Mutating a nanobody against a Helicobacter pylori DUF5675 family protein

The target was a DUF5675 family protein from Helicobacter pylori, possibly a single domain of it.

Target sequence: MSKLMILKINRIKQNSKFTSGRFELLDNGQVIQNGATLELGLGECIANGEYSIKWYFSPKNKLFVPLLYSDTLDQNRYIEIHVGNTTKDTQGCILIGKYPTGNGDSIGESRLALYELQFNTKFHEFKVIIS

Starting nanobody, numbered sequentially rather than by an antibody scheme: QVQLVESGGGSVQAGGSLRLSCAASGKTSSIDIMGWFRQAPGKEREGVAALTWSGTPFYYADSVKGRFTVSLDNAKNTVYLQMNSLKPEDTALYYCAAIDYSRYGRGDPRDLPYWGQGTQVTVSA

Predicted complex (target, then binder):
């Protein structure tokens, strides 16, 4: 019996400077983790849709992160879900944290949110749905 | 190289308490996070609690929140799991795990943790 986990990212606010959202990690339909996301602004984000991940060791962050890919997103573009608190910490990746901060343009406890994701998924691969 | 040794398991009545210990030795300065997992018969191993090597907890399973506390004694390189208000469903083999991201490479991250051999906790009604 394979266990399918899904990380749902719901983009909530998007302007020219940032994209903020929420995520839920689902295990057989049950939410087992939730938090906040932050991305670059309009026109600088990957498309809504479904993505696969593989775990990739990020030298910059010094930890394993999900690396996204799909039929329309090549893994060699290195679009990751990784640590960071503001859009200054990304060139197109999705930042993950426990909660939004500031005026919605930053997120808090990013590294701990990523550690929690690692523990919940046990480094198994999962699907990402962005909407 | 990190070695982990768990202790403190045993049998206890429901409502009782136990404190598990996980002593780390070897290249412990390289540890980034440590945690506790458990596995009951016929079930998958599940995460219980985890903290950073600086002592900041970042994970508790919903089933143990408010009852279990993870902590670190830096001087002894030992992580504790204080388990209070124990229930029969907490019966499991409890494992300590440590992650040292400097062990990375092109390998599978599921091979990254160091594991102890486990300590049994049995909670009777």
């Amino acid at each position: 019996m394979s266990k399918l986990m899904i990380l749902k990212i719901n983009r909530i606010k998007q302007n020219s400077k940032f994209t903020s959202g929420r995520f839920e990690l689902l295990d057989n339909g049950q939410v087992i983790q939730n938090g906040a996301t932050l991305e670059l602004g309009l026109g600088e984000c990957i498309a809504n849709g479904e993505y696969s991940i593989k775990w990739y060791f990020s030298p910059k962050n010094k930890l394993f992160v999900p690396l996204l890919y799909s039929d329309t997103l090549d893994q060699n573009r290195y679009i990751e879900i990784h640590v960071g608190n503001t859009t200054k910490d990304t060139q197109g990746c999705i930042l993950i944290g426990k909660y939004p901060t500031g005026n919605g343009d930053s997120i808090g406890e990013s590294r701990l949110a990523l550690y929690e994701l690692q523990f919940n998924t046990k480094f198994h691969e999962f699907k990402v749905i962005i909407s | 190289q990190v070695q982990l040794v768990e202790s403190g398991g045993g049998s206890v009545q429901a409502g009782g308490s136990l404190r598990l210990s996980c002593a780390a030795s070897g290249k412990t300065s390289s540890i980034d996070i440590m945690g506790w997992f458990r596995q009951a018969p016929g079930k998958e191993r599940e995460g219980v609690a985890a903290l950073t090597w600086s002592g900041t907890p970042f994970y508790y399973a919903d089933s143990v929140k408010g009852r279990f506390t993870v902590s670190l004694d830096n001087a002894k390189n030992t992580v504790y799991l204080q388990m209070n208000s124990l229930k029969p469903e907490d019966t499991a083999l409890y494992y300590c795990a440590a992650i040292d991201y400097s062990r990375y490479g092109r390998g599978d991250p599921r091979d990254l943790p160091y594991w102890g051999q486990g300590t049994q906790v049995t909670v009777s009604a």

All structures and effects described here are computed predictions and may not reflect real binding.

1. The first design was Y59→N/Y101→R. In CDR2, Y59 had packed against target E116 and hydrogen-bonded to N120; in CDR3, Y101 had contacted target L63 and F64 and hydrogen-bonded to Q118. The modelled interface deteriorated. No reliable pose emerged, so the cost of losing two aromatic rings could not be apportioned.

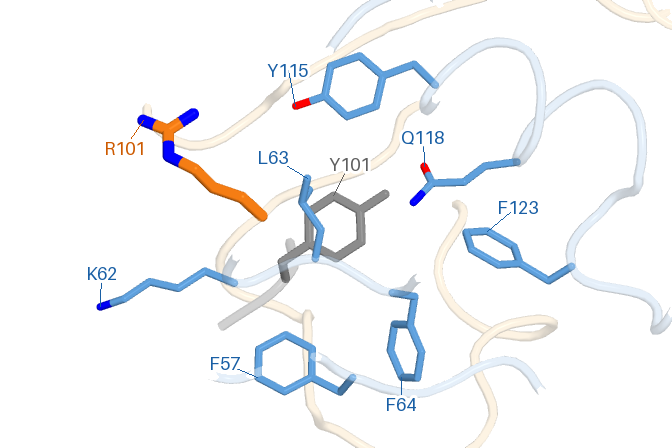
Y101→R near target L63, F64 and Q118, with the old side chain gray, the new one orange and target residues blue. These views use one predicted model apiece and draw its polar contacts as dashes; the text follows the consensus of the predictions, so the two can differ.

2. T56→S/P109→T changed a CDR2 threonine that grazed target L112 and a CDR3 proline lying against target W55, F64 and F123. The pair was computed to be strongly unfavorable. Its placement was uncertain; plausibly, a polar threonine replaced neither proline's aromatic packing nor its restraint on the loop.

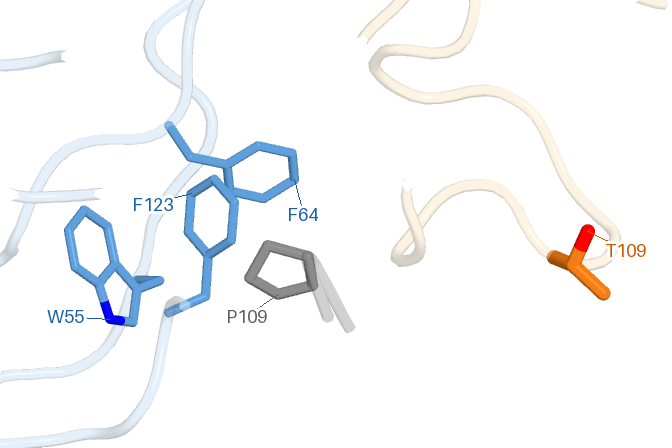
P109→T beside target W55, F64 and F123, with the variant laid onto the parent's pose.

3. T28→I/R106→G altered residues in CDR1 and CDR3 that had no persistent contact with the target. The modelled interface improved, and this design became the parent. Neither new residue made steady contact, and some packing elsewhere was lost, so the contacts did not explain the gain.

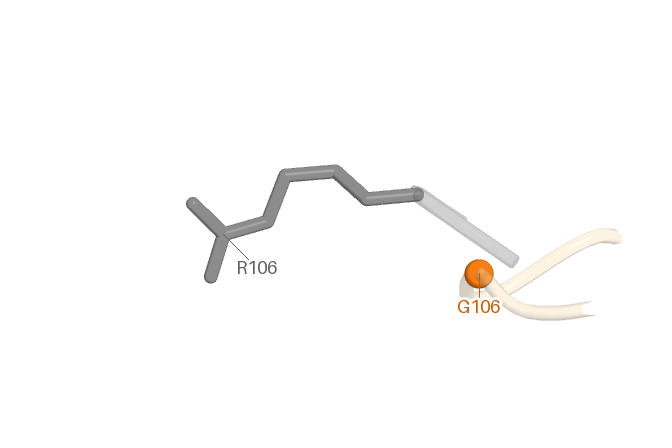
R106→G, with no target residue near enough to be drawn.

4. R110→S shortened a CDR3 arginine that brushed target K122, F123 and H124. This was computed to be unfavorable. Serine only grazed F123; elsewhere, binder I33 and T56 each lost a contact while F58 regained one. Arginine's reach probably mattered despite its light touch.

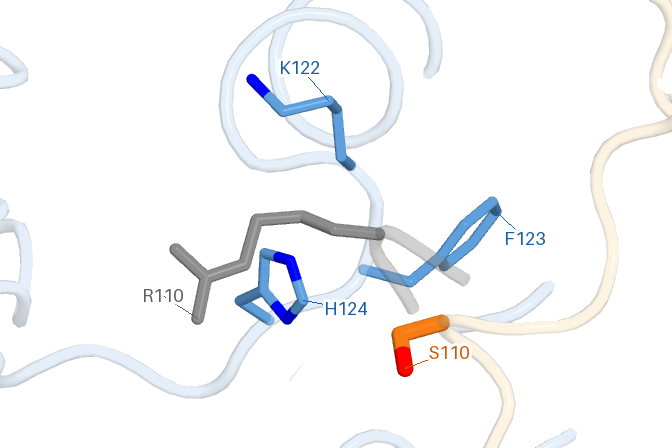
R110→S near target K122, F123 and H124, with the parent laid onto the new pose.

5. A50→Y/Y101→W enlarged two side chains. A50, in CDR2, had touched target F119, while Y101 had packed on target L63, F64 and Y115 and hydrogen-bonded to Q118. The modelled interface improved, and both mutations were carried forward. Y50 spanned the target's helical residues E116, F119 and N120, hydrogen-bonding to the last. W101 added packing on target Q118 and F123 but lost the hydrogen bond. Broader coverage was a likely benefit, though this design alone could not credit either mutation.

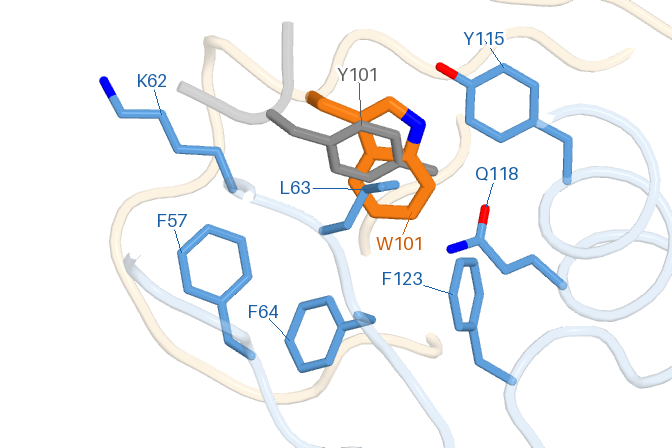
Y101→W among target L63, F64, Y115, Q118 and F123.

6. P113→L replaced a CDR3 proline that rested on target F123. The mutation was computed to be favorable and joined the parent. Leucine packed on target F119 and K122, and binder D32, L112 and W115 gained contacts, although Y59 and W101 lost some. The longer nonpolar side chain probably fitted better against the phenyl ring and the lysine's aliphatic stem.

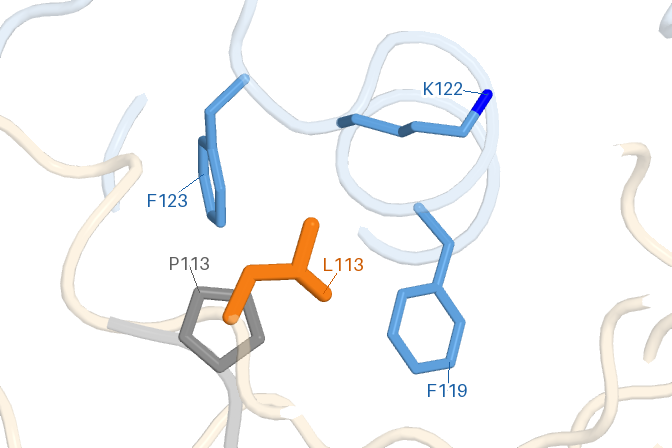
P113→L beside target F119, K122 and F123.

7. G107→D/R110→Q changed two CDR3 residues: the glycine had skimmed target F64, and the arginine now packed on target F123 and H124. The modelled interface deteriorated. D107 made no steady contact, whereas Q110 kept F123 and hydrogen-bonded to H124. Lost glycine flexibility, a charge near an aromatic surface or the shorter reach at 110 could each have contributed.

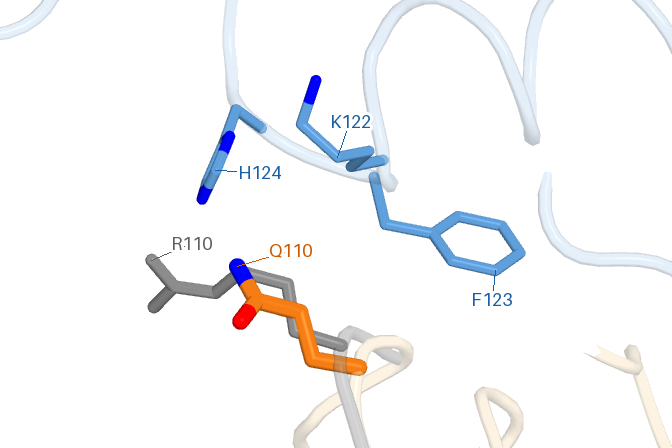
R110→Q near target K122, F123 and H124.

8. F58→I removed a CDR2 ring that lay across target L112, Y115 and E116, from a residue that also made a backbone hydrogen bond with target K98. The change was computed to be unfavorable. Isoleucine kept that bond and the contact with target L112, but missed Y115 and E116. Hydrophobicity alone apparently could not replace a broad ring on this helix.

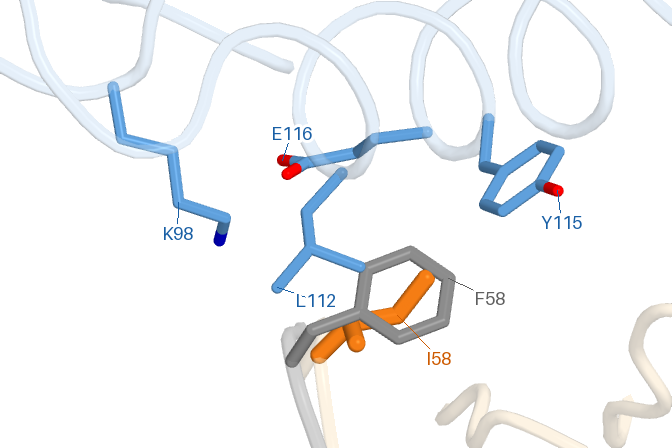
F58→I against target K98, L112, Y115 and E116.

9. In D32→V/R110→S, the CDR1 aspartate had packed on target Y115, and the arginine on target F123 and H124. Here the modelled interface deteriorated sharply. Valine still touched Y115, but serine again barely reached F123. R110→S alone had cost less in an earlier parent, so losing the polar group at 32 may have added to the damage.

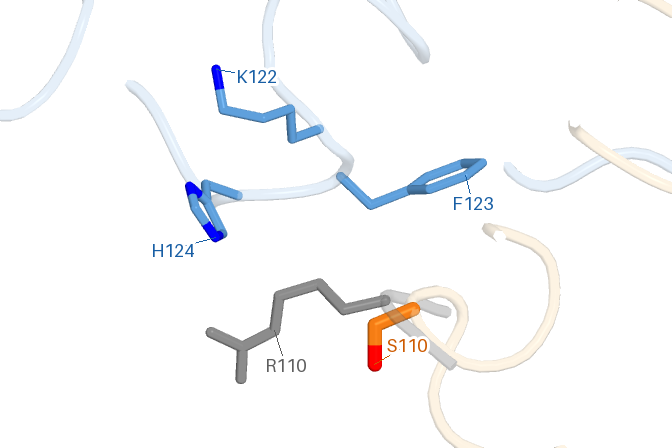
R110→S beside target K122, F123 and H124.

10. I33→N/F58→M changed a CDR1 isoleucine against target Y115 and F119, along with the ring covering target L112, Y115 and E116. The combination was computed to be highly unfavorable. Both replacements kept their contacts, and methionine also reached target F119, though binder A97 lost it. The contacts explained little; an amide against two aromatic rings, or a flexible chain replacing a flat ring, may have packed less well.

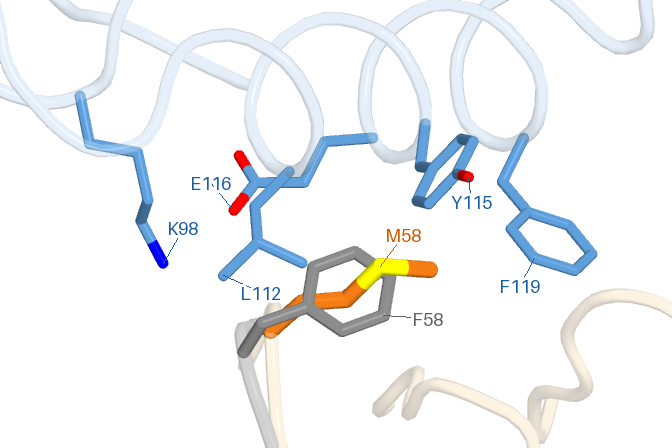
F58→M among target K98, L112, Y115, E116 and F119.

11. Y50→W/L112→Y introduced larger aromatics. Y50 had packed on target E116, F119 and N120, with a hydrogen bond to N120, and the binder's L112, in CDR3, on target F64 and F123. The modelled interface deteriorated markedly. No dependable pose was found, and crowding at either site, or loss of the Y50 hydroxyl, remained only a possible explanation.

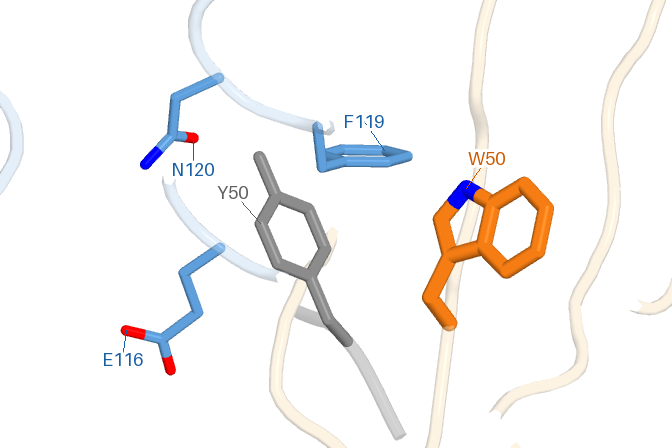
Y50→W near target E116, F119 and N120.

12. W101→Y restored the original residue where tryptophan, in the current parent, packed on target F57 and F64. The reversion was computed to be favorable and was kept. Tyrosine retained both contacts, added target L63 and Q118, and hydrogen-bonded to Q118 and the backbone of F64. It apparently suited a site combining nonpolar walls with polar partners, suggesting in hindsight that A50→Y had driven the gain in design 5.

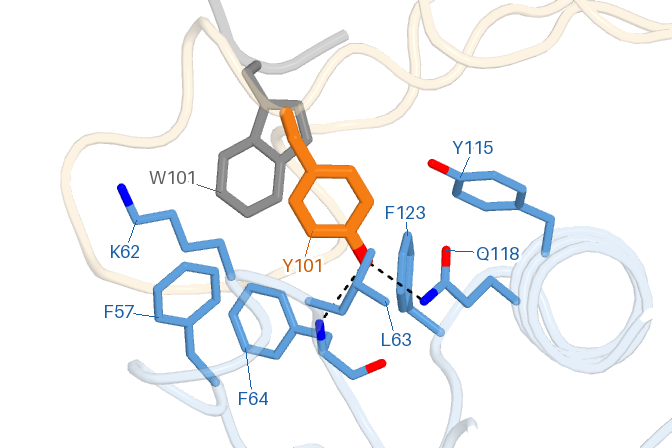
W101→Y among target F57, L63, F64 and Q118.

13. Y101→F removed only the hydroxyl from the residue that contacted target F57, L63, F64 and Q118. Without it, the modelled interface deteriorated. Phenylalanine still packed on target L63, F64 and Q118 and exchanged F57 for F123, but both hydrogen bonds vanished, and binder D32 and L112 each lost a contact. The hydroxyl probably anchored the ring.

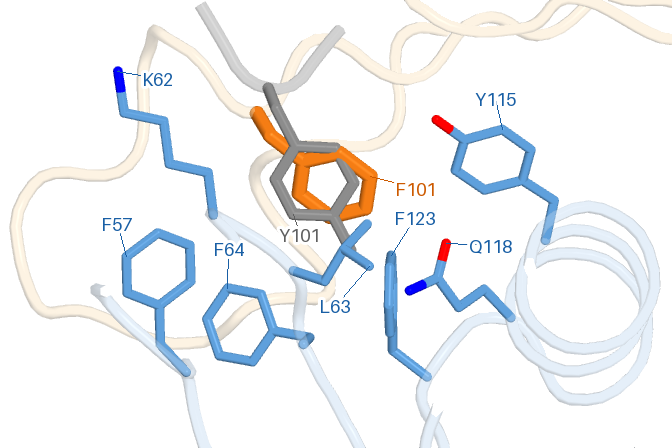
Y101→F near target F57, L63, F64, Q118 and F123.

14. Y59→H replaced a tyrosine that packed on target E116 and N120 and hydrogen-bonded to the backbone of target I32. The modelled interface was essentially unchanged, and the parent was retained. Histidine lost I32 and N120 but both packed on and hydrogen-bonded to E116, so one polar interaction may have compensated for another.

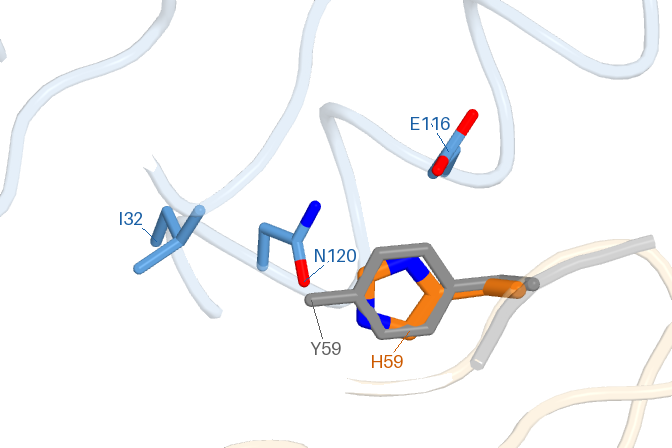
Y59→H beside target I32, E116 and N120.

15. G35→T/I99→S changed a CDR1 glycine that only just touched target F119 and a CDR3 isoleucine against target F119 and F123. These mutations were computed to be very unfavorable. The pose could not be trusted, but threonine may have crowded F119, or serine may have left a polar gap beside the two rings.

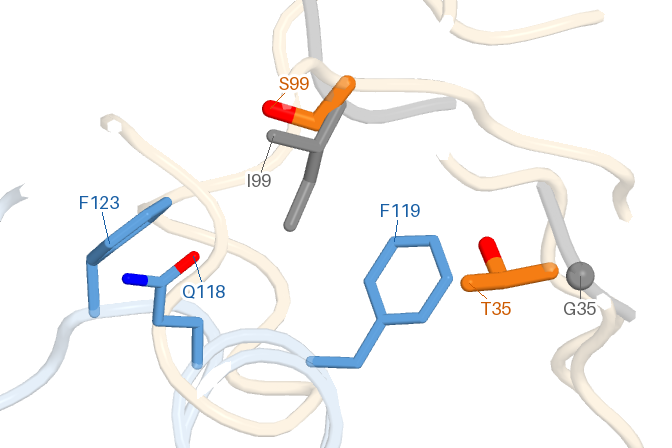
G35→T/I99→S near target Q118, F119 and F123, with the variant laid onto the parent's pose.

The best design was number 12, which differed from the start by T28→I/A50→Y/R106→G/P113→L. Its modelled interface was much improved over the starting one and was predicted with confidence.

Final sequence: QVQLVESGGGSVQAGGSLRLSCAASGKISSIDIMGWFRQAPGKEREGVAYLTWSGTPFYYADSVKGRFTVSLDNAKNTVYLQMNSLKPEDTALYYCAAIDYSRYGGGDPRDLLYWGQGTQVTVSA

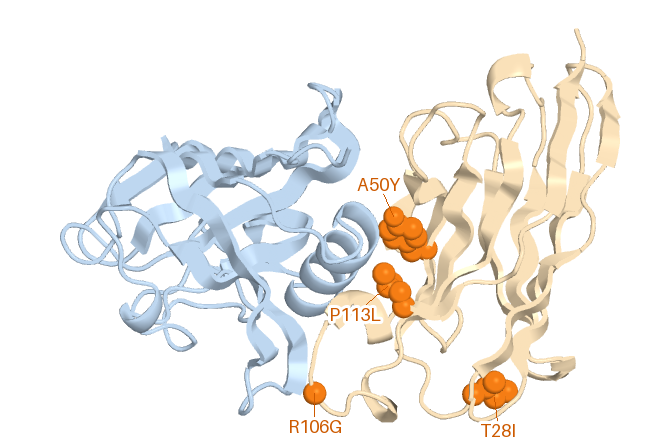
The final complex, with the target pale blue, the binder pale orange and side chains that differ from the start as orange spheres.

Overall, the predictions favored nonpolar and aromatic cover for the target helix around Y115 and F119 and for the neighboring rings F57, F64 and F123, supplemented by well-placed hydrogen bonds. On the binder, the clearest preferences were tyrosine at 101, reaching target Q118 and the F64 backbone; phenylalanine at 58, across the helix; leucine at 113, against target F119 and K122; and a long arginine at 110, beside target F123 and H124. Tyrosine at 50, bonded to target N120, was supported less directly, and position 59 accepted either tyrosine or histidine.

The predictions argued against shortening binder R110, removing the ring at 58, or putting tryptophan or phenylalanine at 101. With less certainty, because the mutations came in pairs, they also disfavored polar replacements for binder I33, I99 and P109, valine for D32, and extra bulk at 35, 107, 112 or beyond tyrosine at 50.